Client: Which surface of the target, human Retrotransposon Gag-like protein 8C, does this antibody Fv cover?

The target sequence is: MDGRVQLIKALLALPIRPATRRWRNPIPFPETFDGDTDRLPEFIVQTGSYMFVDENTFSSDALKVTFLITRLTGPALQWVIPYIKKESPLLNDYRGFLAEMKRVFGWEEDEDF

The starting design is: VH: QVQLQESGPGLVKPSETLSLTCTVSGFRVKRSPHHWVRQAPGKGLEWLGVIFPDSEAEYNTPFTSRLTISVDTSKNQFSLKLSSVTAADTAVYYCARQYILALLHWGQGTLVTVSS VL: EIVLTQSPDFQSVTPKEKVTITCRASQSVLLNLHWYQQKPDQSPKLLIKHATTLNSGIPSRFSGSGSGTDFTLTINSLEAEDAATYYCQQSYDKEYTFGQGTKLEIK

Predicted structure:
Amino acid sequence: MDGRVQLIKALLALPIRPATRRWRNPIPFPETFDGDTDRLPEFIVQTGSYMFVDENTFSSDALKVTFLITRLTGPALQWVIPYIKKESPLLNDYRGFLAEMKRVFGWEEDEDF
Amino acid sequence: QVQLQESGPGLVKPSETLSLTCTVSGFRVKRSPHHWVRQAPGKGLEWLGVIFPDSEAEYNTPFTSRLTISVDTSKNQFSLKLSSVTAADTAVYYCARQYILALLHWGQGTLVTVSS
Amino acid sequence: EIVLTQSPDFQSVTPKEKVTITCRASQSVLLNLHWYQQKPDQSPKLLIKHATTLNSGIPSRFSGSGSGTDFTLTINSLEAEDAATYYCQQSYDKEYTFGQGTKLEIK
Repeated sequence: MDGRVQLIKALLALPIRPATRRWRNPIPFPETFDGDTDRLPEFIVQTGSYMFVDENTFSSDALKVTFLITRLTGPALQWVIPYIKKESPLLNDYRGFLAEMKRVFGWEEDEDF
Repeated sequence: QVQLQESGPGLVKPSETLSLTCTVSGFRVKRSPHHWVRQAPGKGLEWLGVIFPDSEAEYNTPFTSRLTISVDTSKNQFSLKLSSVTAADTAVYYCARQYILALLHWGQGTLVTVSS
Repeated sequence: EIVLTQSPDFQSVTPKEKVTITCRASQSVLLNLHWYQQKPDQSPKLLIKHATTLNSGIPSRFSGSGSGTDFTLTINSLEAEDAATYYCQQSYDKEYTFGQGTKLEIK
């Protein structure tokens, strides 16, 4: 219950603010992710780049994770809903949330074979 | 072509440990979650557990005290050990690969009989 | 623990007829429900994923519907090769569970 309220509050805080300057994010708005392992690296890069250049908007881990969730569709969206209902600590842990996505949807490790 | 193949002894004595290995080819075992599922003769499918890319495992609750799932990345294999077996553990054991939460690729299965 | 209850347990069916198999979950699993076909002496094969999505290579006479607690697998115009046991499975919980199975035989 509280996790749903936090998500709603974070969604309302995302960049809906009226533009008082002509600044626009130069990074293209990230594409959605449906759970395809082959698309996860580019999803992380696109969302990470988009948030990196706008530190004022993405000022907390909760806001970053909420943004990631807004980019989920299909099976990936269905997957995340239990985490929201259970108020997972991962909703406030950007690095932890990314690790969980890699764990569930798969990830090619580059370090050593 | 992703292929999974179960291997191990077909006969295990009661109270001993059942040990199986799934060899994965065409795909790196550390890249996605991998599961064990069994089917007693004439019965339905029973989920046993999963091992994740981070080498953490989750088990079906009744099996948590007896079941260990592990991965050997150098051999591209993952394994199952089920201790203190009884005749109720006689089943066909399947390994499977998860893709987007569903079990997409399955091994052929191997029958393990628990008998004196 | 999420229990999946299939209906019927067994059905004898005539070729070319429409077949409906149901799966009821003890609590909502949203769309996290998958269907498998298992022919005698074979491994299970994924048919429908995420309640409604046909897996690659599966004939279009198979379809899935439902959400939450009530799910249906439909075979439009049954073929002889569809004689098999069908299982639903949920991935909503960290512990996966299967339904008890529905066996279809050809009359």

Consultant: It covers two helical stretches and nearby acidic loops. With each chain numbered sequentially, the light chain lies along target Pro75, Gln78, Ile81 and Pro82. The heavy chain covers target Arg103 and Val104, touches Pro75 and Trp79, and reaches the loops around Asp36 and Trp107. Nothing is measured in a lab: the structures are computed, and each effect is judged from the predicted interface.

Client: What happens with heavy-chain p.Asp54Asn in CDR-H2 and p.Ile100Val in CDR-H3?

Consultant: Predicted affinity is lower, so the starting design stays. Asn54 still rests against target Arg103 but lacks the charge for aspartate's salt bridge. The smaller Val100 keeps target Gly35 and Pro75 while losing Asp36. Either loss could matter, and this variant cannot separate them.

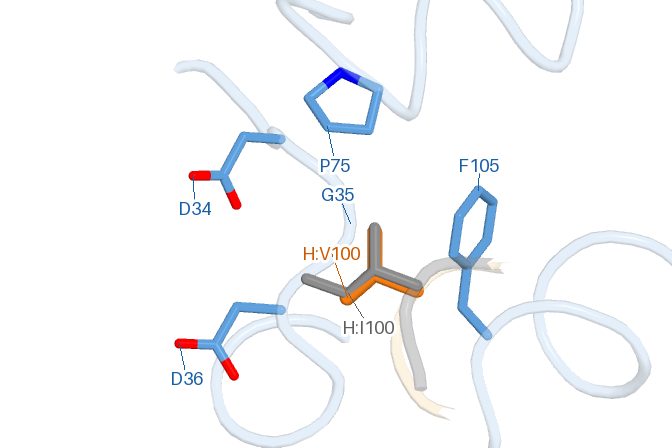
Heavy-chain p.Ile100Val is shown near target Gly35, Asp36 and Pro75, with the old side chain gray, the new one orange and target residues blue. Dashes in these pictures mark polar contacts in a single prediction; the text follows the consensus of the predictions, so the two can differ.

Client: What about heavy-chain p.Pro53Val in CDR-H2?

Consultant: Predicted affinity increases slightly, making this the best design so far. Proline touches target Arg103, whereas valine reaches both Arg103 and Gly106. Its branched side chain may fit a little better where the target helix gives way to a loop.

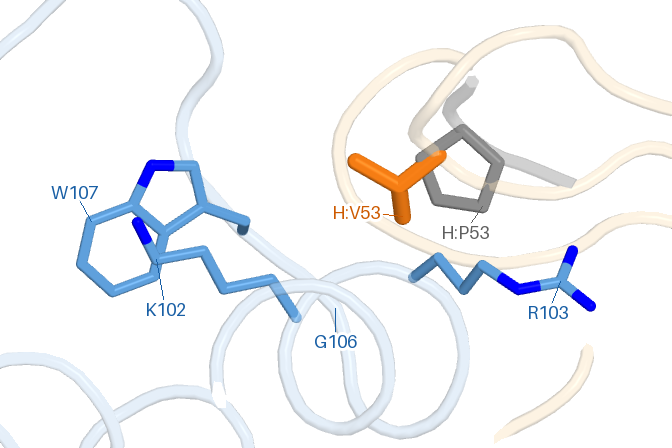
Heavy-chain p.Pro53Val is shown with target Arg103, Gly106 and Trp107.

Client: On that background, how do heavy-chain p.Phe52Tyr and p.Glu56Asp fare in the same loop?

Consultant: Predicted affinity is about the same, and neither is kept. Tyr52 adds target Val104 to the ring's contact with Arg103, and Asp56 forms a salt bridge with Arg103, which glutamate only grazes. The added contacts bring no evident benefit.

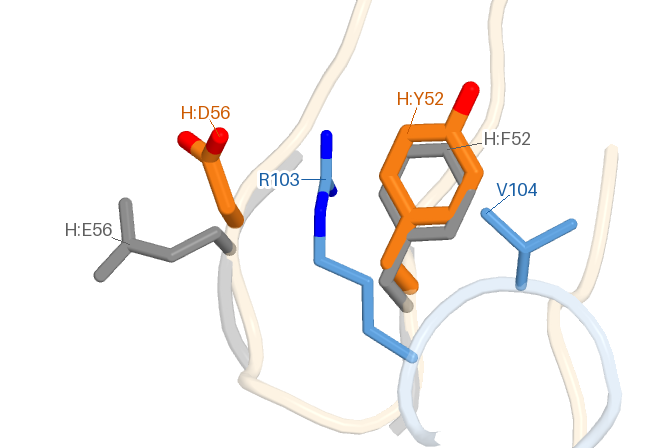
Heavy-chain p.Phe52Tyr and p.Glu56Asp appear beside target Arg103 and Val104.

Client: What does heavy-chain p.Asp54Tyr do?

Consultant: Predicted affinity decreases, so Asp54 stays. Tyrosine lies against target Lys102 and Arg103 but gives up the salt bridge. Heavy-chain Glu56 pairs with Arg103 instead, apparently without making up for the missing charge at position 54.

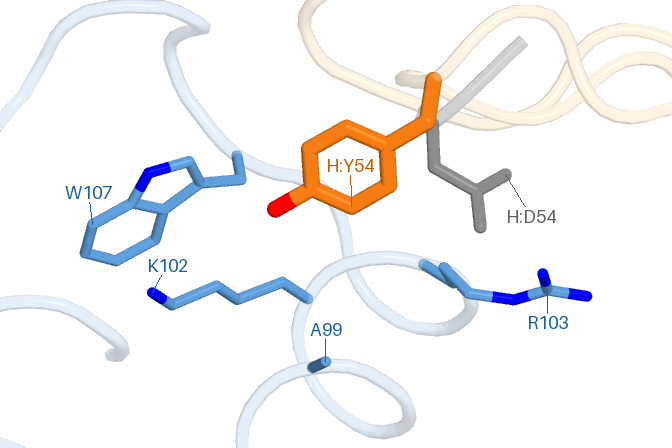
Heavy-chain p.Asp54Tyr is drawn with target Lys102 and Arg103.

Client: And heavy-chain p.Phe52Tyr together with p.Asp54Asn?

Consultant: This pair has lower predicted affinity and is dropped. Both positions still touch target Arg103, but the salt bridge from position 54 disappears. Asparagine is close to aspartate in size, so lost charge is a plausible cause, though that substitution is not isolated here.

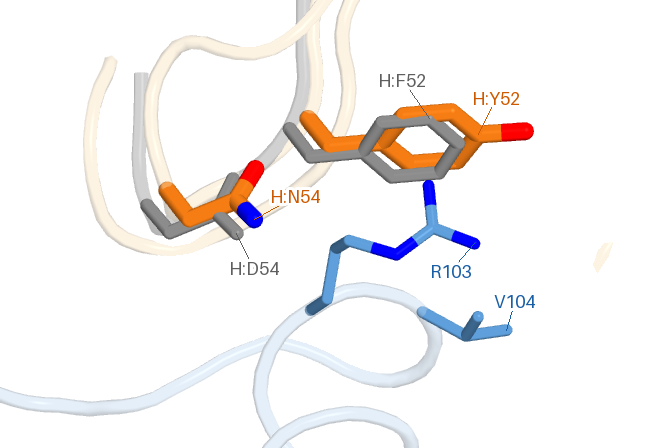
Heavy-chain p.Phe52Tyr and p.Asp54Asn are shown with target Arg103 and Val104.

Client: What does heavy-chain p.Phe52Tyr do alone?

Consultant: It leaves predicted affinity essentially unchanged, and Phe52 stays. Either aromatic ring lies against target Arg103. The extra hydroxyl seems tolerated, which points to p.Asp54Asn as the costly half of the previous pair.

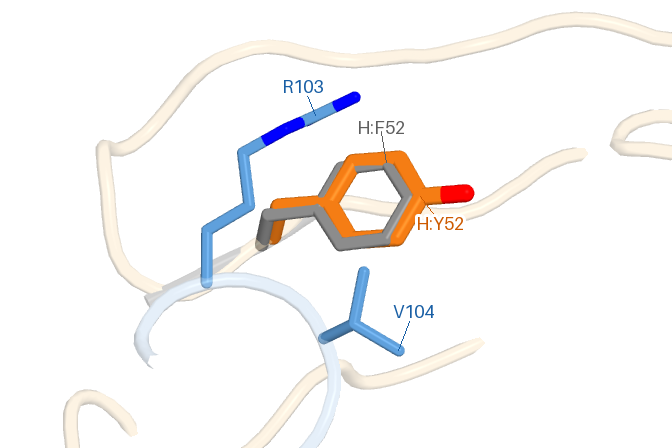
Heavy-chain p.Phe52Tyr appears next to target Arg103 and Val104.

Client: In CDR-H1, how about heavy-chain p.Arg31Lys?

Consultant: Predicted affinity holds level, so the substitution is not adopted. Lysine trades arginine's salt bridge with target Glu108 for one with Asp38, and touches Thr37 as well as Glu108. The backbone-to-backbone hydrogen bond with target Trp107 persists. Either basic residue appears to suit this acidic neighbourhood.

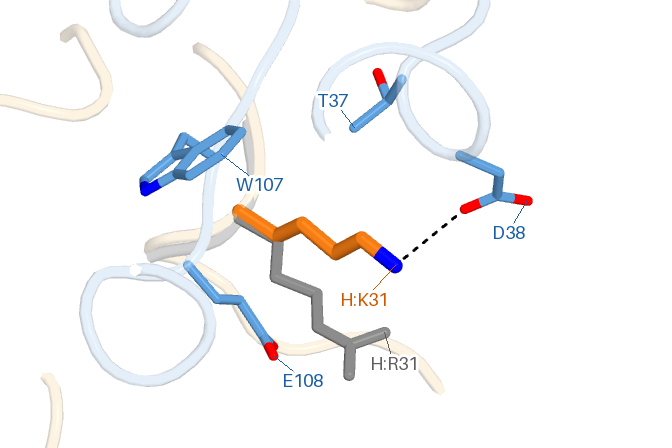
Heavy-chain p.Arg31Lys is shown among target Thr37, Asp38, Trp107 and Glu108.

Client: And next door, heavy-chain p.Lys30Arg?

Consultant: There is no real change in predicted affinity, and Lys30 stays. Lysine only brushes target Trp107 and Glu109, and arginine adds an equally faint contact with Glu111. Salt bridges shift elsewhere, including loss of the one from heavy-chain Asp54, so no single modelled bridge settles an outcome.

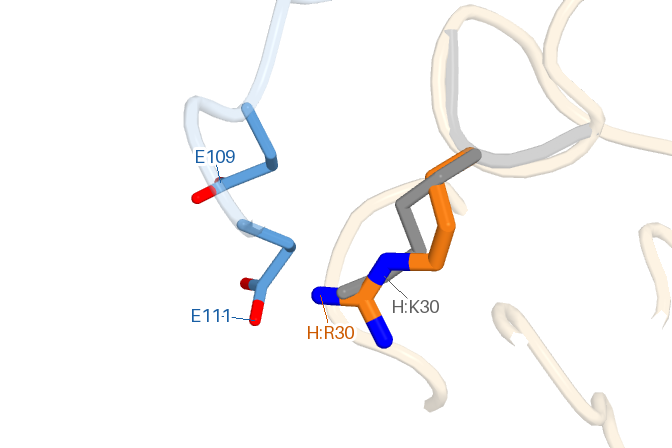
Heavy-chain p.Lys30Arg is drawn with target Glu109 and Glu111.

Client: What comes of heavy-chain p.Arg31Tyr with p.Pro33Asp, also in CDR-H1?

Consultant: Predicted affinity is far lower, and both are discarded. Beforehand, Arg31 engages target Trp107 and Glu108, while Pro33 sits against Val104. The variant cannot be placed reliably, so its contacts are unknown. Removing a positive charge near acidic residues and putting a carboxylate beside valine could each be unfavorable.

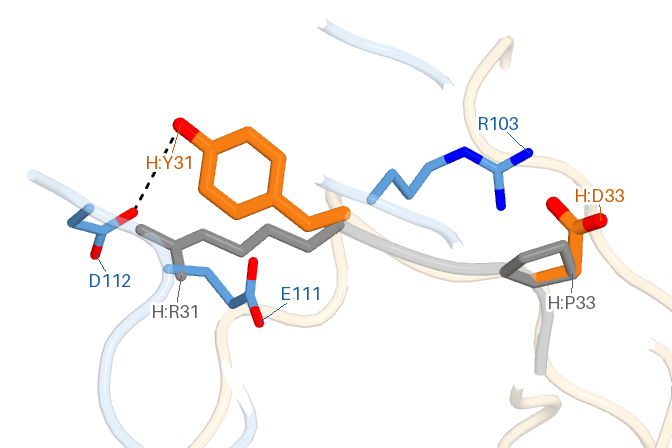
Heavy-chain p.Arg31Tyr and p.Pro33Asp are shown with target Arg103, Glu111 and Asp112, with the old binder laid onto the new pose.

Client: How does heavy-chain p.Phe52Leu compare?

Consultant: Predicted affinity decreases, so phenylalanine remains. Leucine still touches target Arg103, but a flat aromatic face probably suits arginine's guanidinium group better than an aliphatic branch does. Contacts also shift elsewhere, with heavy-chain Ile100 losing target Asp36.

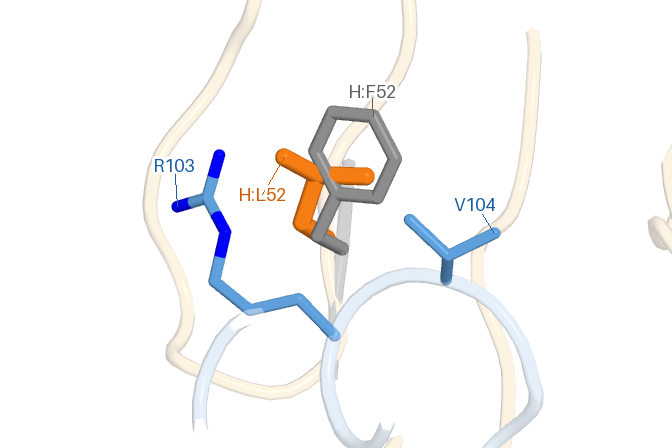
Heavy-chain p.Phe52Leu appears beside target Arg103 and Val104.

Client: What about heavy-chain p.Arg31Lys combined with light-chain p.Leu30Tyr in CDR-L1?

Consultant: Predicted affinity is higher, and both join Val53 in the best design so far. Heavy-chain Lys31 keeps the backbone bond to target Trp107 but loses Glu108. Light-chain Tyr30 retains leucine's contact with target Ile81 and extends along the helix to Lys85, while light-chain Asp93 gains a salt bridge with target Lys86. Since p.Arg31Lys alone is neutral, the tyrosine probably drives the gain, although it is never tried without Lys31.

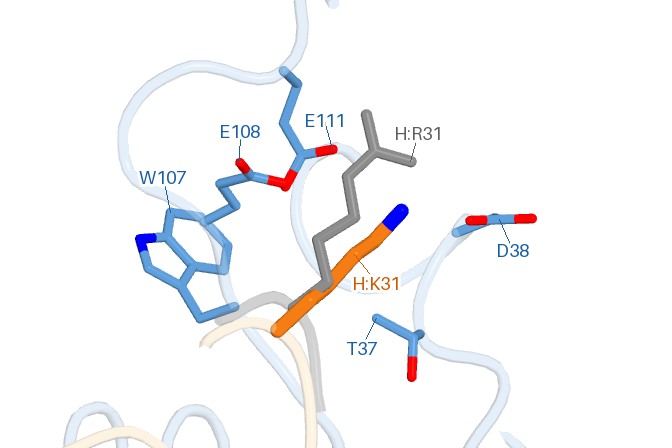
Heavy-chain p.Arg31Lys is drawn with target Asp38, Trp107 and Glu108.

Client: From there, what follows from heavy-chain p.Asp54Tyr plus p.Gln98Asn in CDR-H3?

Consultant: Predicted affinity decreases sharply, and neither is kept. Tyr54 leaves target Arg103 for Lys102 and Glu109, forfeiting the salt bridge. Gln98 hydrogen-bonds to the backbone of target Val104, which the shorter asparagine hardly reaches. Both losses may contribute.

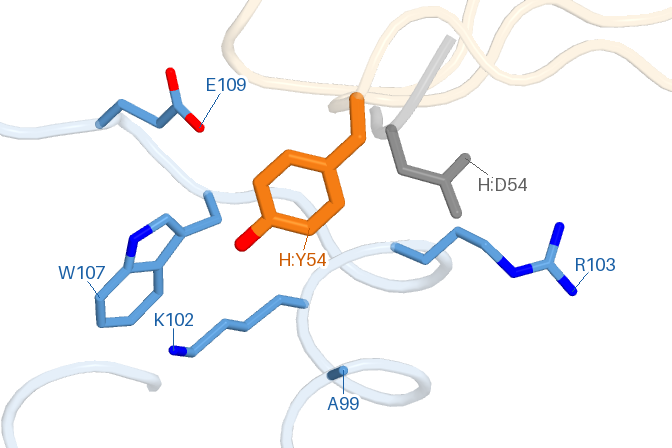
Heavy-chain p.Asp54Tyr is shown near target Lys102, Arg103 and Glu109.

Client: What is the effect of heavy-chain p.Phe52Glu?

Consultant: Predicted affinity is much lower, so Phe52 stays. Glutamate keeps the contact with target Arg103 and even adds a salt bridge, so the local contacts do not explain the result. As with leucine, losing the aromatic ring may be the cost, perhaps compounded by placing another acid near heavy-chain Asp54.

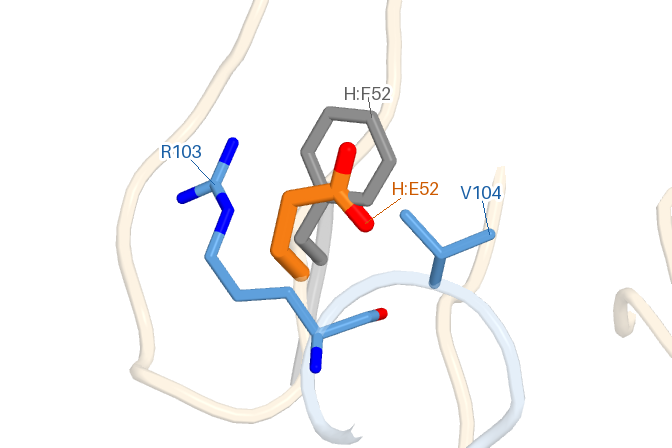
Heavy-chain p.Phe52Glu is drawn beside target Arg103 and Val104.

Client: How about heavy-chain p.Arg28Ser in CDR-H1?

Consultant: This variant has lower predicted affinity and is set aside. Arg28 forms a salt bridge with target Glu108, whereas the short, neutral serine makes no lasting contact. That acidic loop seems to favor a positive partner.

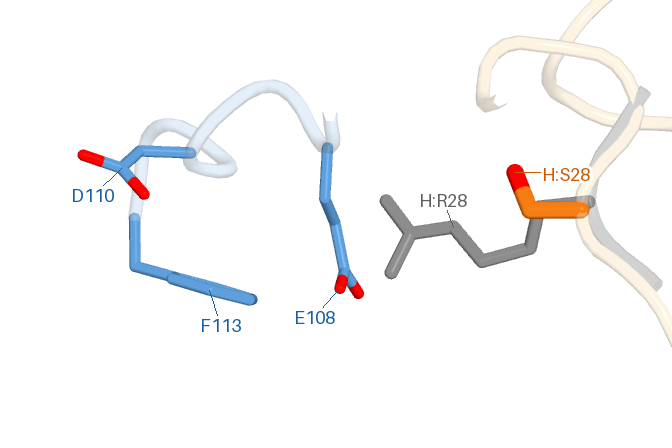
Heavy-chain p.Arg28Ser appears with target Glu108, Asp110 and Phe113.

Client: And light-chain p.Asn32Lys in CDR-L1?

Consultant: Predicted affinity decreases greatly, so Asn32 is retained. Asparagine sits against target Gln78 and hydrogen-bonds to its backbone. With lysine, the predicted arrangement is too uncertain to read. A long, charged side chain may not fit where a compact amide does.

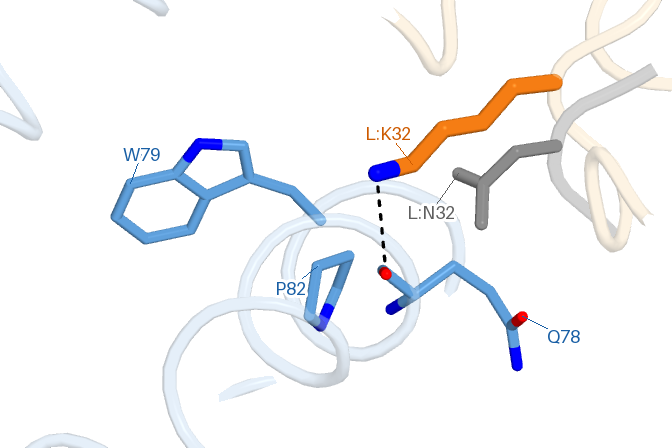
Light-chain p.Asn32Lys is shown with target Gln78, Trp79 and Pro82.

Client: What if heavy-chain p.Arg28Ser comes with p.Lys31Arg?

Consultant: Predicted affinity roughly matches the best design so far, which stays in place. Ser28 again loses the salt bridge with target Glu108, but Arg31 now supplies one while keeping the backbone bond to Trp107. Given the cost of p.Arg28Ser alone, this suggests that an arginine at either position can serve Glu108.

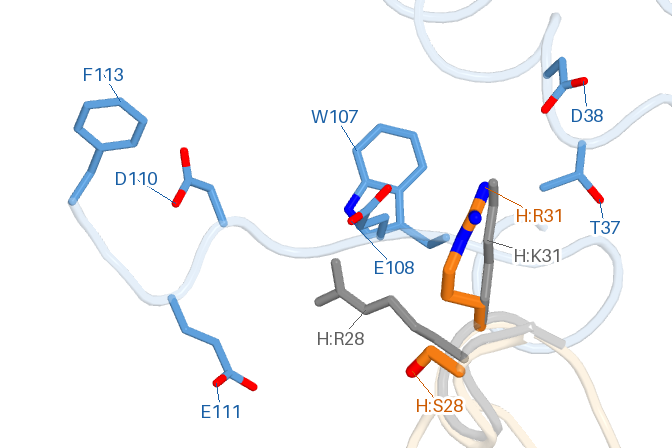
Heavy-chain p.Arg28Ser and p.Lys31Arg are drawn with target Asp38, Trp107, Glu108 and Asp110.

Client: How do heavy-chain p.Phe52Tyr and p.Glu56Asp behave on the current background?

Consultant: Once more, predicted affinity hardly moves, and neither is carried forward. Tyrosine preserves the ring's contact with target Arg103, and Asp56 turns a glancing contact into a salt bridge. With heavy-chain Asp54 already paired to that arginine, a second acid may add little.

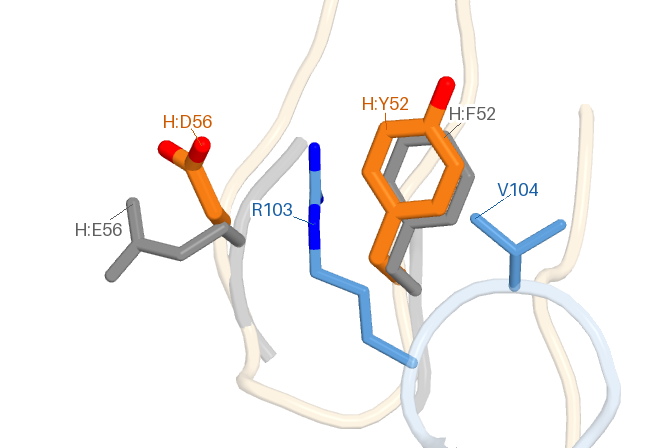
Heavy-chain p.Phe52Tyr and p.Glu56Asp are shown near target Arg103 and Val104.

Client: What does heavy-chain p.Ser32Gln do in CDR-H1?

Consultant: Predicted affinity increases, and the substitution is kept. Serine only skims target Gly106, whereas glutamine hydrogen-bonds to target Thr37. Its longer polar side chain probably spans a gap that serine cannot.

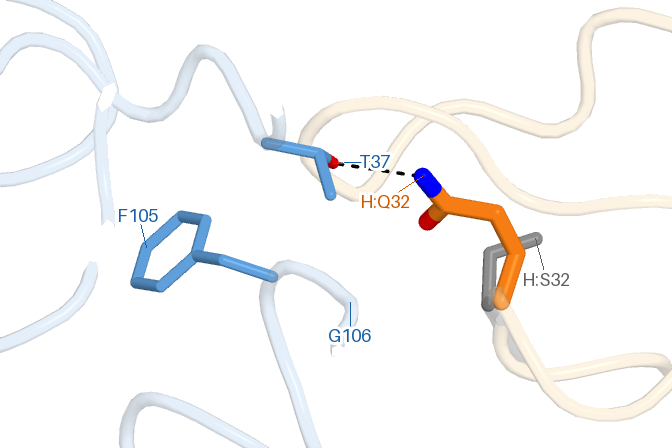
Heavy-chain p.Ser32Gln appears with target Thr37, Phe105 and Gly106.

Client: Which design is best overall?

Consultant: The one carrying heavy-chain p.Arg31Lys, p.Ser32Gln and p.Pro53Val with light-chain p.Leu30Tyr. Its predicted affinity is far higher than the starting design's, and its interface is modelled with confidence.

Its sequence is: VH: QVQLQESGPGLVKPSETLSLTCTVSGFRVKKQPHHWVRQAPGKGLEWLGVIFVDSEAEYNTPFTSRLTISVDTSKNQFSLKLSSVTAADTAVYYCARQYILALLHWGQGTLVTVSS VL: EIVLTQSPDFQSVTPKEKVTITCRASQSVYLNLHWYQQKPDQSPKLLIKHATTLNSGIPSRFSGSGSGTDFTLTINSLEAEDAATYYCQQSYDKEYTFGQGTKLEIK

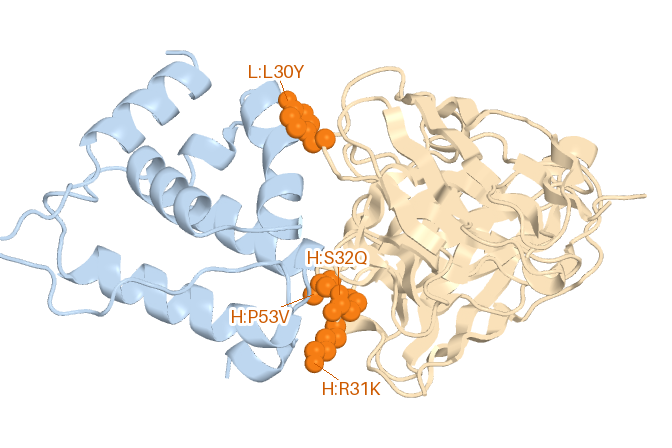
The whole final complex is shown with the target pale blue, the binder pale orange and the side chains that differ from the start as orange spheres.

Client: So what does this target want from a binder?

Consultant: Around target Arg103, the predictions favor an aromatic ring at heavy-chain 52, aspartate at 54 and, slightly, valine over proline at 53. Near target Glu108 and Glu109, they favor basic CDR-H1 residues, including an arginine at heavy-chain 28 or 31. They also favor glutamine at heavy-chain 32, reaching target Thr37.

Along the target helix from Gln78 to Lys85, they favor asparagine at light-chain 32 and probably tyrosine at light-chain 30. Heavy-chain Pro33, Gln98 and Ile100 look worth keeping for their nonpolar contacts or backbone hydrogen bond, though each is changed only in a pair.

The predictions argue against losing the ring at heavy-chain 52, removing the charge at 54, combining Tyr31 with Asp33, or putting lysine at light-chain 32. Extra salt bridges to target Arg103 bring no predicted gain in these variants, whereas side chains that keep existing contacts and reach a new neighbour sometimes do.